Substitutions in a minibinder against a Pseudoduganella PEP-CTERM protein

The starting design was a helical minibinder of 68 residues, set against a PEP-CTERM protein-sorting domain-containing protein from Pseudoduganella. All structures were computed rather than measured, so every effect on binding is a prediction.

Target sequence: MKNLLRNTIAATLLLAGVIQHASADIVTVTGDTTFGPTFIPPGLWGSEPDPSSTPVGYQAFDIVTGPGPSEFNWENSFMTSCEFNCVTYLYSGPFNPDDSRTNVMTISDNVYHFSYMQTFLEPGKHYTFVVTGYGDGDVGAFSITGGSTGSISISPVPEPSAGLMLLGGLAGIGALARRRARRTAQLS

Starting binder sequence: QNFAGPSNPDDETLEVVKDLIREFEENGQMPPDDAEELLEMVENGEDFNDILTRILRSVFEYELALSQ

Folding the sequences together gives this model.
Amino acid sequence: MKNLLRNTIAATLLLAGVIQHASADIVTVTGDTTFGPTFIPPGLWGSEPDPSSTPVGYQAFDIVTGPGPSEFNWENSFMTSCEFNCVTYLYSGPFNPDDSRTNVMTISDNVYHFSYMQTFLEPGKHYTFVVTGYGDGDVGAFSITGGSTGSISISPVPEPSAGLMLLGGLAGIGALARRRARRTAQLS
Amino acid sequence: QNFAGPSNPDDETLEVVKDLIREFEENGQMPPDDAEELLEMVENGEDFNDILTRILRSVFEYELALSQ
Repeated sequence: MKNLLRNTIAATLLLAGVIQHASADIVTVTGDTTFGPTFIPPGLWGSEPDPSSTPVGYQAFDIVTGPGPSEFNWENSFMTSCEFNCVTYLYSGPFNPDDSRTNVMTISDNVYHFSYMQTFLEPGKHYTFVVTGYGDGDVGAFSITGGSTGSISISPVPEPSAGLMLLGGLAGIGALARRRARRTAQLS
Repeated sequence: QNFAGPSNPDDETLEVVKDLIREFEENGQMPPDDAEELLEMVENGEDFNDILTRILRSVFEYELALSQ
């Protein structure tokens, strides 16, 4: 009887200890591609898109994770449920909708309205997760369930709209203005 | 009735999710008792977002436990 009570208490403490030591994080984020921007996704294995490819609607999300206990396991997974035939992409840095091969890292294995991805992410690094359609007209609502053996944050990225082009244009104009200012000072 | 949407999946999506649960168990990524419970939750039409959350929680909590 004493041994059974000790074993029961020890088992309970072990489970509580494991839970307190380990901190898996799971988050759910929703979105909709119906009225969002479009891009031409990369081809198979990150290859050049087929010349006949048409733009598909997308929404992008910033991903940041914290460290897990091991660098060699499935530390991060994304399950995306869609109203439409969807595909998901992961980028190992900035996502450029005008050059969809740059930084492309992972393409999901999807079955119609469901996309699943497992990947290893460097803690503290920014990745971009993109939800898009399989083909033209594949747009709609979706839900991402993302998980990590460490912490995970999934946040919408501002659409690469006129605002993003304006910021890029202002930065370019500023660089040219500084370049002209330096040239004028050098010639004086 | 239920409206179609990412939280009200069609039967094909539910079959894919069940196959994924079975694969996790077969590969040693999910405890057998969790897989049985989750398969039952799918068959009973429980909340889909809760099912997906619990799948990932089971897989990652099991990995964390095994990594110690």

The binder lay across the target's strands. Its first helix covered target Val111, Tyr112, Phe114 and Tyr116, while its third ran from target Met79 and Thr145 toward Ala24 and Pro69. Binder Pro6, in the opening loop, rested near target Ser81. Each round was compared with the parent, the best design up to that point.

1. Phe60→Asn replaced a third-helix ring lying on target Glu75 to Ser77 and Gly147 to Thr149. The modeled complex suggested essentially unchanged binding, and the parent stayed. Asn60 touched target Ala24 and Thr149 and hydrogen-bonded to the Ser148 backbone, perhaps compensating for the lost packing.

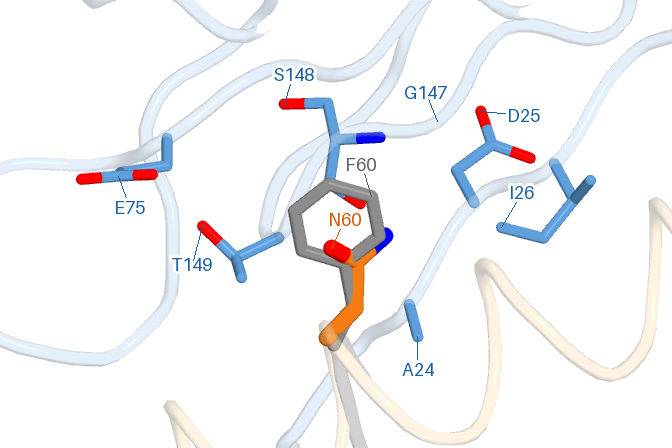
Phe60→Asn near target Ala24, Ser148 and Thr149, with the old side chain gray, the new one orange and target residues blue. In every panel, a dashed line is a polar contact in that particular model; the text goes by what most predictions agree on, which may be fewer bonds.

2. Val17→Ile, Glu61→Arg and Gln68→Leu changed residues that lay on target Phe114, lay on Ala24 and grazed Val18 and His21, respectively. As a result, predicted affinity decreased, and the set was dropped. Ile17 kept its partner and Leu68 reached target Ile9, but Arg61 only brushed His21. Binder Phe60 and Leu64 also lost contacts, suggesting a less snug third helix.

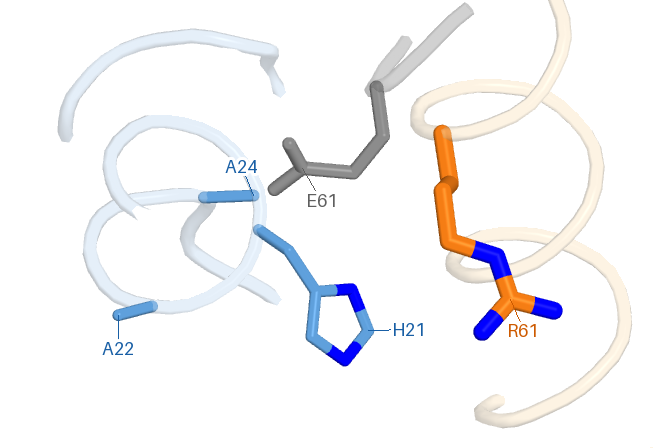
Glu61→Arg beside target His21, Ala22 and Ala24.

3. Ala4→Phe and Phe48→Ile altered marginal contacts, while Leu52→Phe altered a third-helix residue seated on target Met79, Phe114 and Thr145. In this variant, predicted recognition of the target was intact, and the parent remained. Phe52 kept those partners and added target Ser81, so the site apparently had room for a ring. Phe4 and Ile48 stayed peripheral.

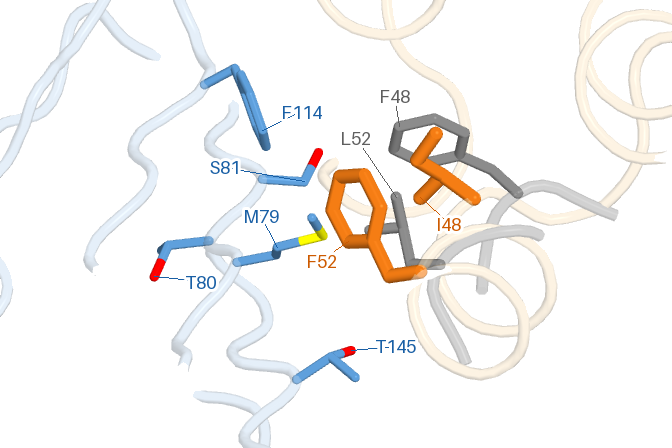
Leu52→Phe and Phe48→Ile near target Met79, Ser81, Phe114 and Thr145.

4. Pro6→Ser, Gln29→Ile and Glu61→Trp came together. Pro6 had packed against target Ser81, Glu83 and Ala141 to Ser143, with a backbone hydrogen bond to Ser81; Gln29 had grazed target Gln118, and Glu61 had touched Ala24. The model suggested much looser binding, and the variant was discarded. The binder shifted, Ser6 made only faint contact, and Ile29 and Trp61 found no stable partner. Losing proline's rigidity may have freed the loop, though its share could not be separated.

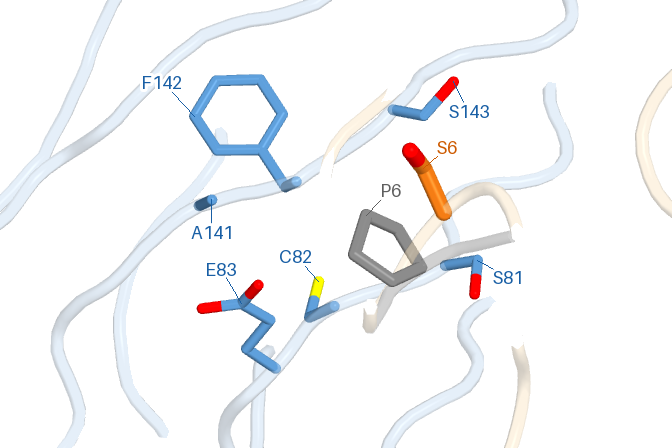
Pro6→Ser near target Ser81, Glu83 and Ala141 to Ser143.

5. Pro6→Glu and Phe60→Asp changed both broad contacts just described, and Asn49→His changed a residue skimming target Ser143. Predicted affinity fell sharply, and none was kept. The complex could not be modeled with confidence. Repulsion was a plausible cause, since the old side chains at 6 and 60 had adjoined target Glu83 and Glu75.

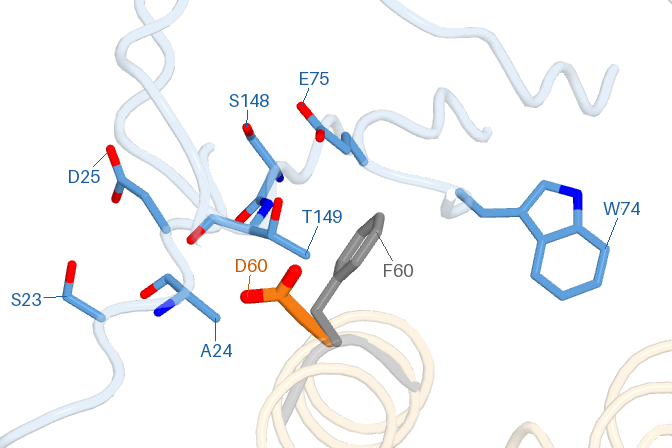
Phe60→Asp, laid onto the parent's pose, near target Glu75, Ser148 and Thr149.

6. Leu56→Val shortened a central third-helix residue resting on target Ser77, Met79, Thr145 and Gly146. Modeled recognition was far poorer, so leucine stayed. Val56 kept target Met79 and Thr145 and met Ile26, but no longer reached Ser77 or Gly146, and binder Leu52 and Thr53 lost packing too. Small target residues probably leave a hollow here that needs leucine's reach; valine also favors helices less.

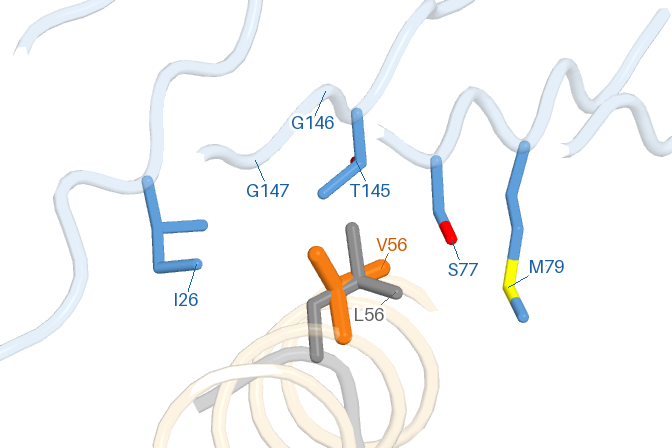
Leu56→Val among target Ile26, Ser77, Met79, Thr145 and Gly146.

7. Glu12→His, Val17→Asn and Leu64→Val changed residues touching, in turn, target Tyr112, Phe114, and the patch of Ala24, Pro69 and Thr149. The modeled complex suggested looser binding, and the parent was retained. His12 and Asn17 kept their partners, while Val64 lost target Ala24. Either the shorter side chain at 64 or an amide against the target's aromatic ring could have contributed.

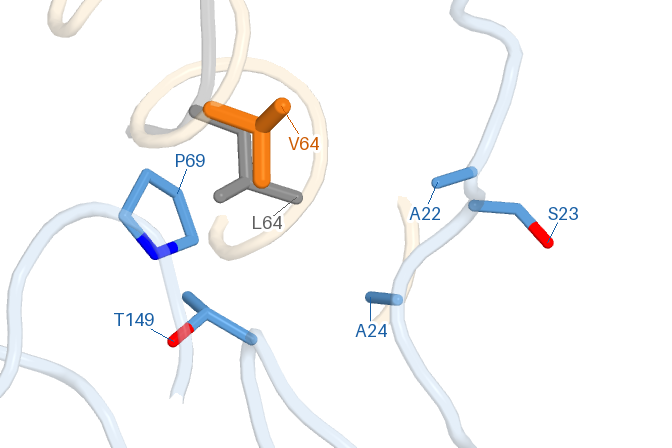
Leu64→Val near target Ala24, Pro69 and Thr149.

8. Leu64→Ile reshaped the side chain on that same patch, late in the third helix. As a result, predicted affinity increased, and this became the parent. Ile64 retained target Ala24, Pro69 and Thr149 and added Ser23; elsewhere, binder Leu20 gained packing on target Phe114. Isoleucine branches like valine but is a carbon longer, which probably fitted these loops better.

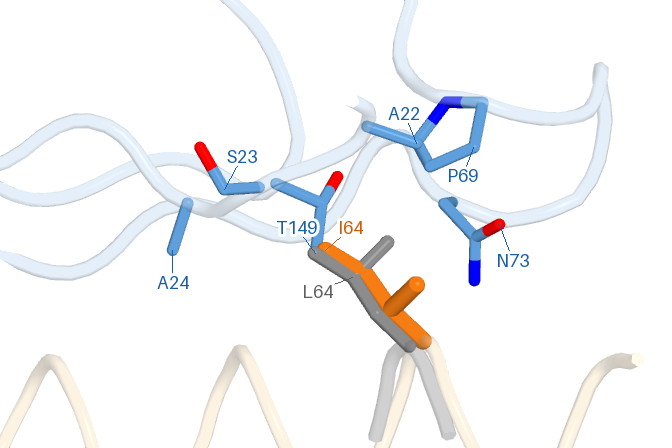
Leu64→Ile among target Ser23, Ala24, Pro69 and Thr149.

9. Asp10→Ile and Ile55→Lys replaced residues with glancing contacts, the first at target Tyr112 and His113, the second at Met79. Phe60→Leu removed the ring near target Gly147. Predicted recognition was much poorer, and all were dropped. Ile10 held no contact, Lys55 lay on target Met79, and Leu60 lost Glu75 to Ser77. Binder Pro6 also lost its hydrogen bond and some packing. Since Asn60 had been tolerated, the charge beside methionine or the altered loop seemed likelier causes than the missing ring.

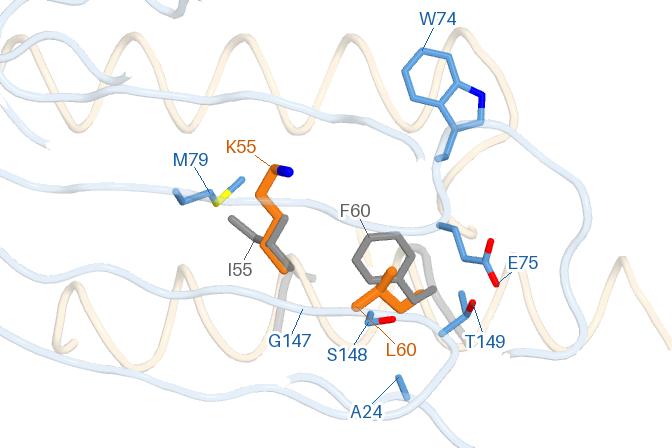
Phe60→Leu and Ile55→Lys near target Glu75, Met79 and Gly147 to Thr149.

10. Ala4→Lys, Phe24→Gln and Leu52→Tyr were combined. Ala4 had skimmed target Glu83 and His113, Phe24 had covered Met79 and Tyr116, and Leu52 had sat on Met79, Phe114 and Thr145. The model pointed to looser binding, so the parent stood. Lys4 and Gln24 lacked steady contacts. Tyr52 hydrogen-bonded to target Ser81, while binder Pro6 lost its own bond there and some packing. The hydroxyl may have disturbed the loop, though losing the ring at 24 could also have mattered.

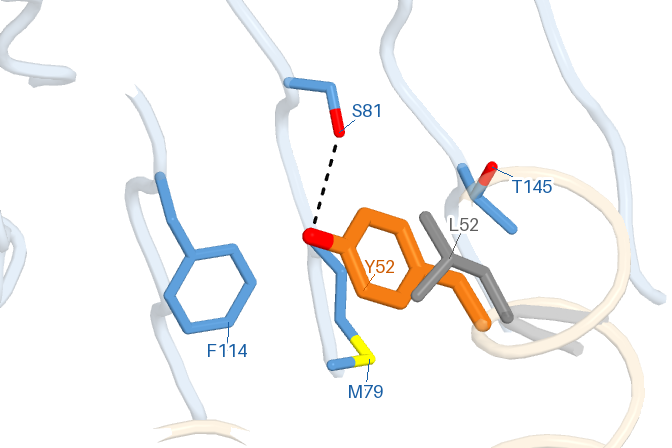
Leu52→Tyr among target Met79, Ser81, Phe114 and Thr145.

11. Phe48→His changed a residue on target Phe114, Phe60→Tyr added a hydroxyl to the ring by target Ser77, and Gln68→Glu altered a terminus grazing target Ala22 and Pro69. Predicted affinity held, and the parent was kept. Tyr60 preserved the ring's packing and hydrogen-bonded to target Ser77, while Glu68 had no steady partner. His48 bonded to target Ser81 as binder Pro6 lost that bond, so gains and losses may have cancelled.

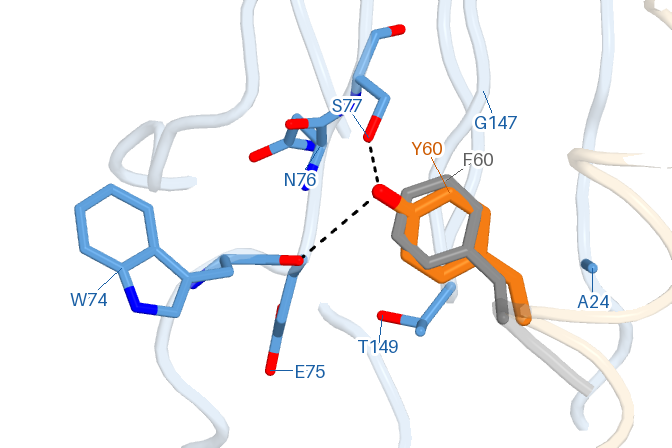
Phe60→Tyr near target Glu75, Asn76, Ser77 and Gly147.

12. Asp50→Glu lengthened a third-helix residue with no lasting target contact. Modeled recognition was intact, and the substitution was not adopted. Glu50 also stayed clear of the target, as might be expected for a like-charged swap away from the interface.

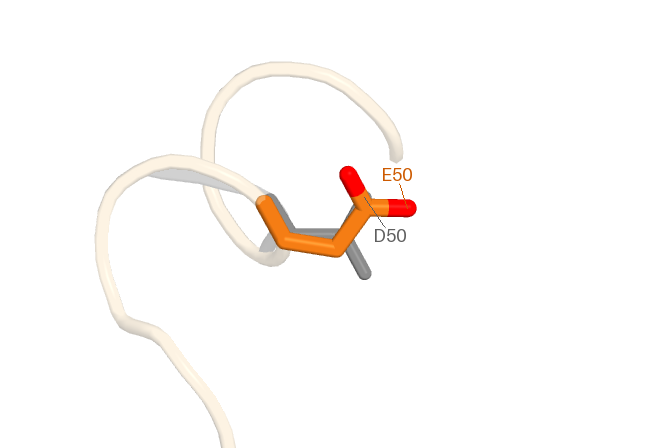
Asp50→Glu, with no target residue close enough to draw.

13. Pro6→Tyr, Phe24→Ile and Glu63→Arg changed the loop contact at target Ser81, the ring on target Met79 and Tyr116, and an acid close to target Glu75. The modeled complex suggested looser binding, and the set was rejected. Tyr6 kept the backbone bond and added target Thr30, and Arg63 formed a salt bridge with target Glu75, but Ile24 only grazed Tyr116. Lost aromatic packing or loop rigidity may have outweighed the new charge pair.

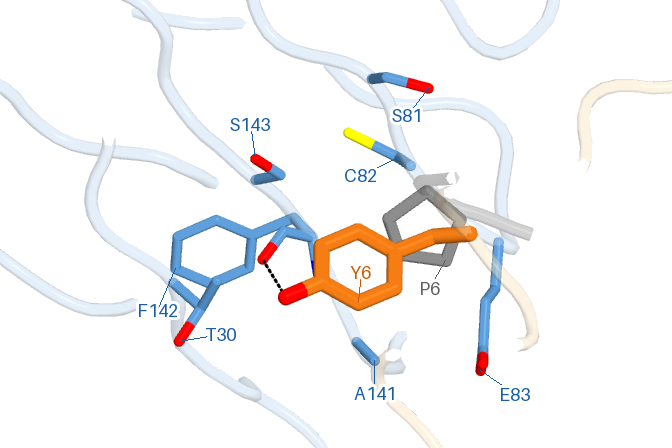
Pro6→Tyr near target Thr30, Ser81 and Ala141 to Ser143.

14. Ala4→Ile altered a faint loop contact, Phe60→Met replaced the ring spanning target Ser77 and Gly147, and Glu63→Ala removed the acid touching target Glu75 and Thr149. As a result, predicted affinity increased, and all were carried into the new parent. Ile4 remained marginal. Met60 lay on target Ala24, Glu75 and Gly147 to Thr149, Ala63 met target Phe72, and binder Gln29 gained target Trp74 and a hydrogen bond to Gln118. Relief of like-charge repulsion and methionine's flexibility were plausible reasons, but neither was tested alone.

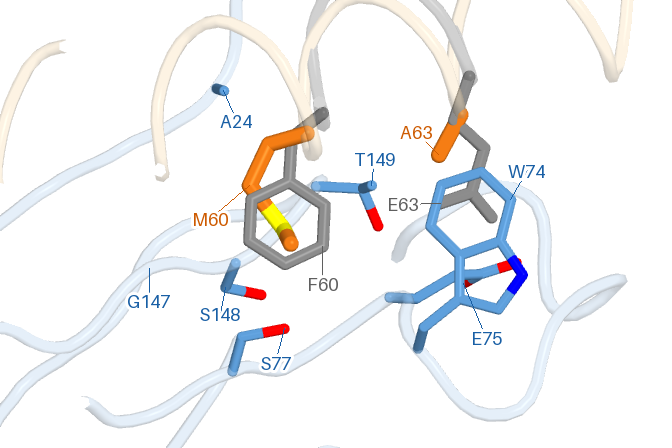
Phe60→Met and Glu63→Ala near target Ala24, Glu75 and Gly147 to Thr149.

15. Glu37→Ala changed a second-helix residue away from the target, Arg57→Gln one lying on target Ile26, and Ser67→Ala one brushing target Pro69, Glu71 and Phe72. Predicted recognition was intact, and the parent remained. Ala37 stayed clear, Gln57 kept target Ile26, and Ala67 settled on Pro69, evidently for little gain.

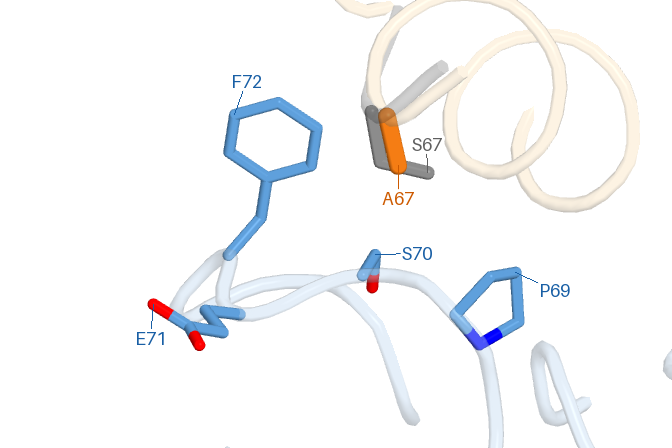
Ser67→Ala beside target Pro69, Glu71 and Phe72.

16. Arg57→Gln was then made alone, at the contact with target Ile26. The model suggested unchanged binding, so arginine stayed. Gln57 packed on the same residue, implying that this contact needed the side chain's carbon stem more than its charge.

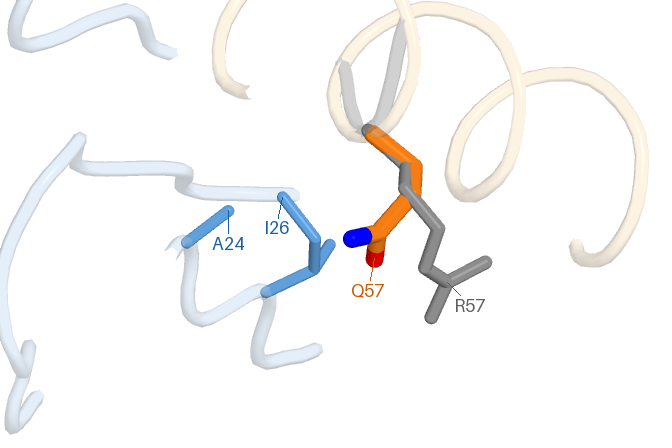
Arg57→Gln near target Ala24 and Ile26.

17. Val17→Ile, Phe48→Tyr and Leu52→Tyr changed residues around target Phe114, where Val17 and Leu52 had packed and Phe48 had made light contact. Predicted affinity decreased, and the parent was retained. Ile17 kept its partner, Tyr48 had none, and Tyr52 extended to target Ser81. As in round 10, binder Pro6 lost its bond there, hinting that tyrosine at 52 crowds the loop. However, Ile17 had also appeared in a variant predicted to be weaker.

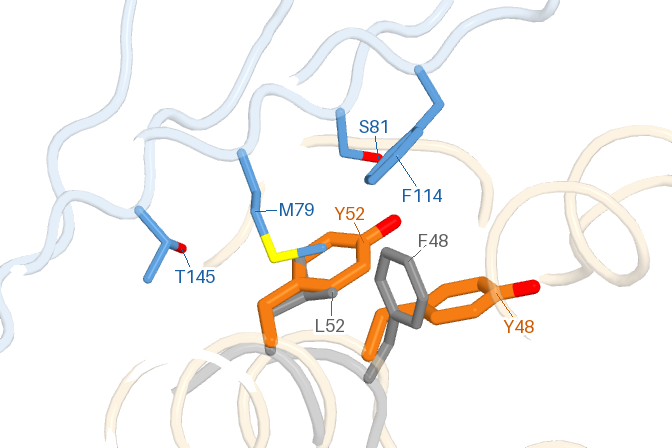
Leu52→Tyr and Phe48→Tyr near target Met79, Ser81, Phe114 and Thr145.

The best design overall came from round 14 and carried Ala4→Ile, Phe60→Met, Glu63→Ala and Leu64→Ile. Its interface was modeled with confidence, and it was predicted to bind better than the start.

Final binder sequence: QNFIGPSNPDDETLEVVKDLIREFEENGQMPPDDAEELLEMVENGEDFNDILTRILRSVMEYAIALSQ

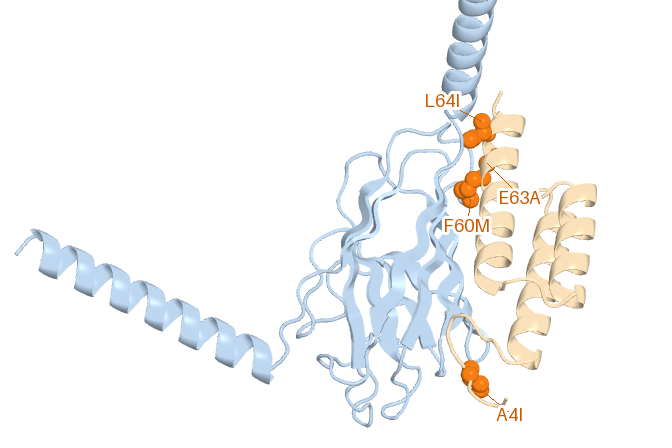
The final complex, with the target pale blue, the binder pale orange and side chains that differ from the start as orange spheres.

For this target, the predictions favored a mainly nonpolar third helix. The clearest evidence, from single substitutions, supported leucine at binder 56 over target Ser77, Met79 and Gly146, and isoleucine at 64 against target Ala24 and Pro69. Leucine or phenylalanine suited binder 52. Position 60 accepted methionine, phenylalanine, tyrosine or asparagine, and the best design paired methionine there with a small, uncharged residue at 63. Binder 50 and 57 tolerated the polar swaps tried.

With less certainty, because these changes came in groups, the predictions favored keeping proline at binder 6, phenylalanine at 24 and nonpolar first-helix residues over target Phe114. They argued against shortening 56 or 64, and more tentatively against tyrosine at 52, lysine at 55, bulky residues at 61 and acidic side chains near target Glu75 or Glu83. New hydrogen bonds or salt bridges did not reliably improve predicted binding when other contacts were lost.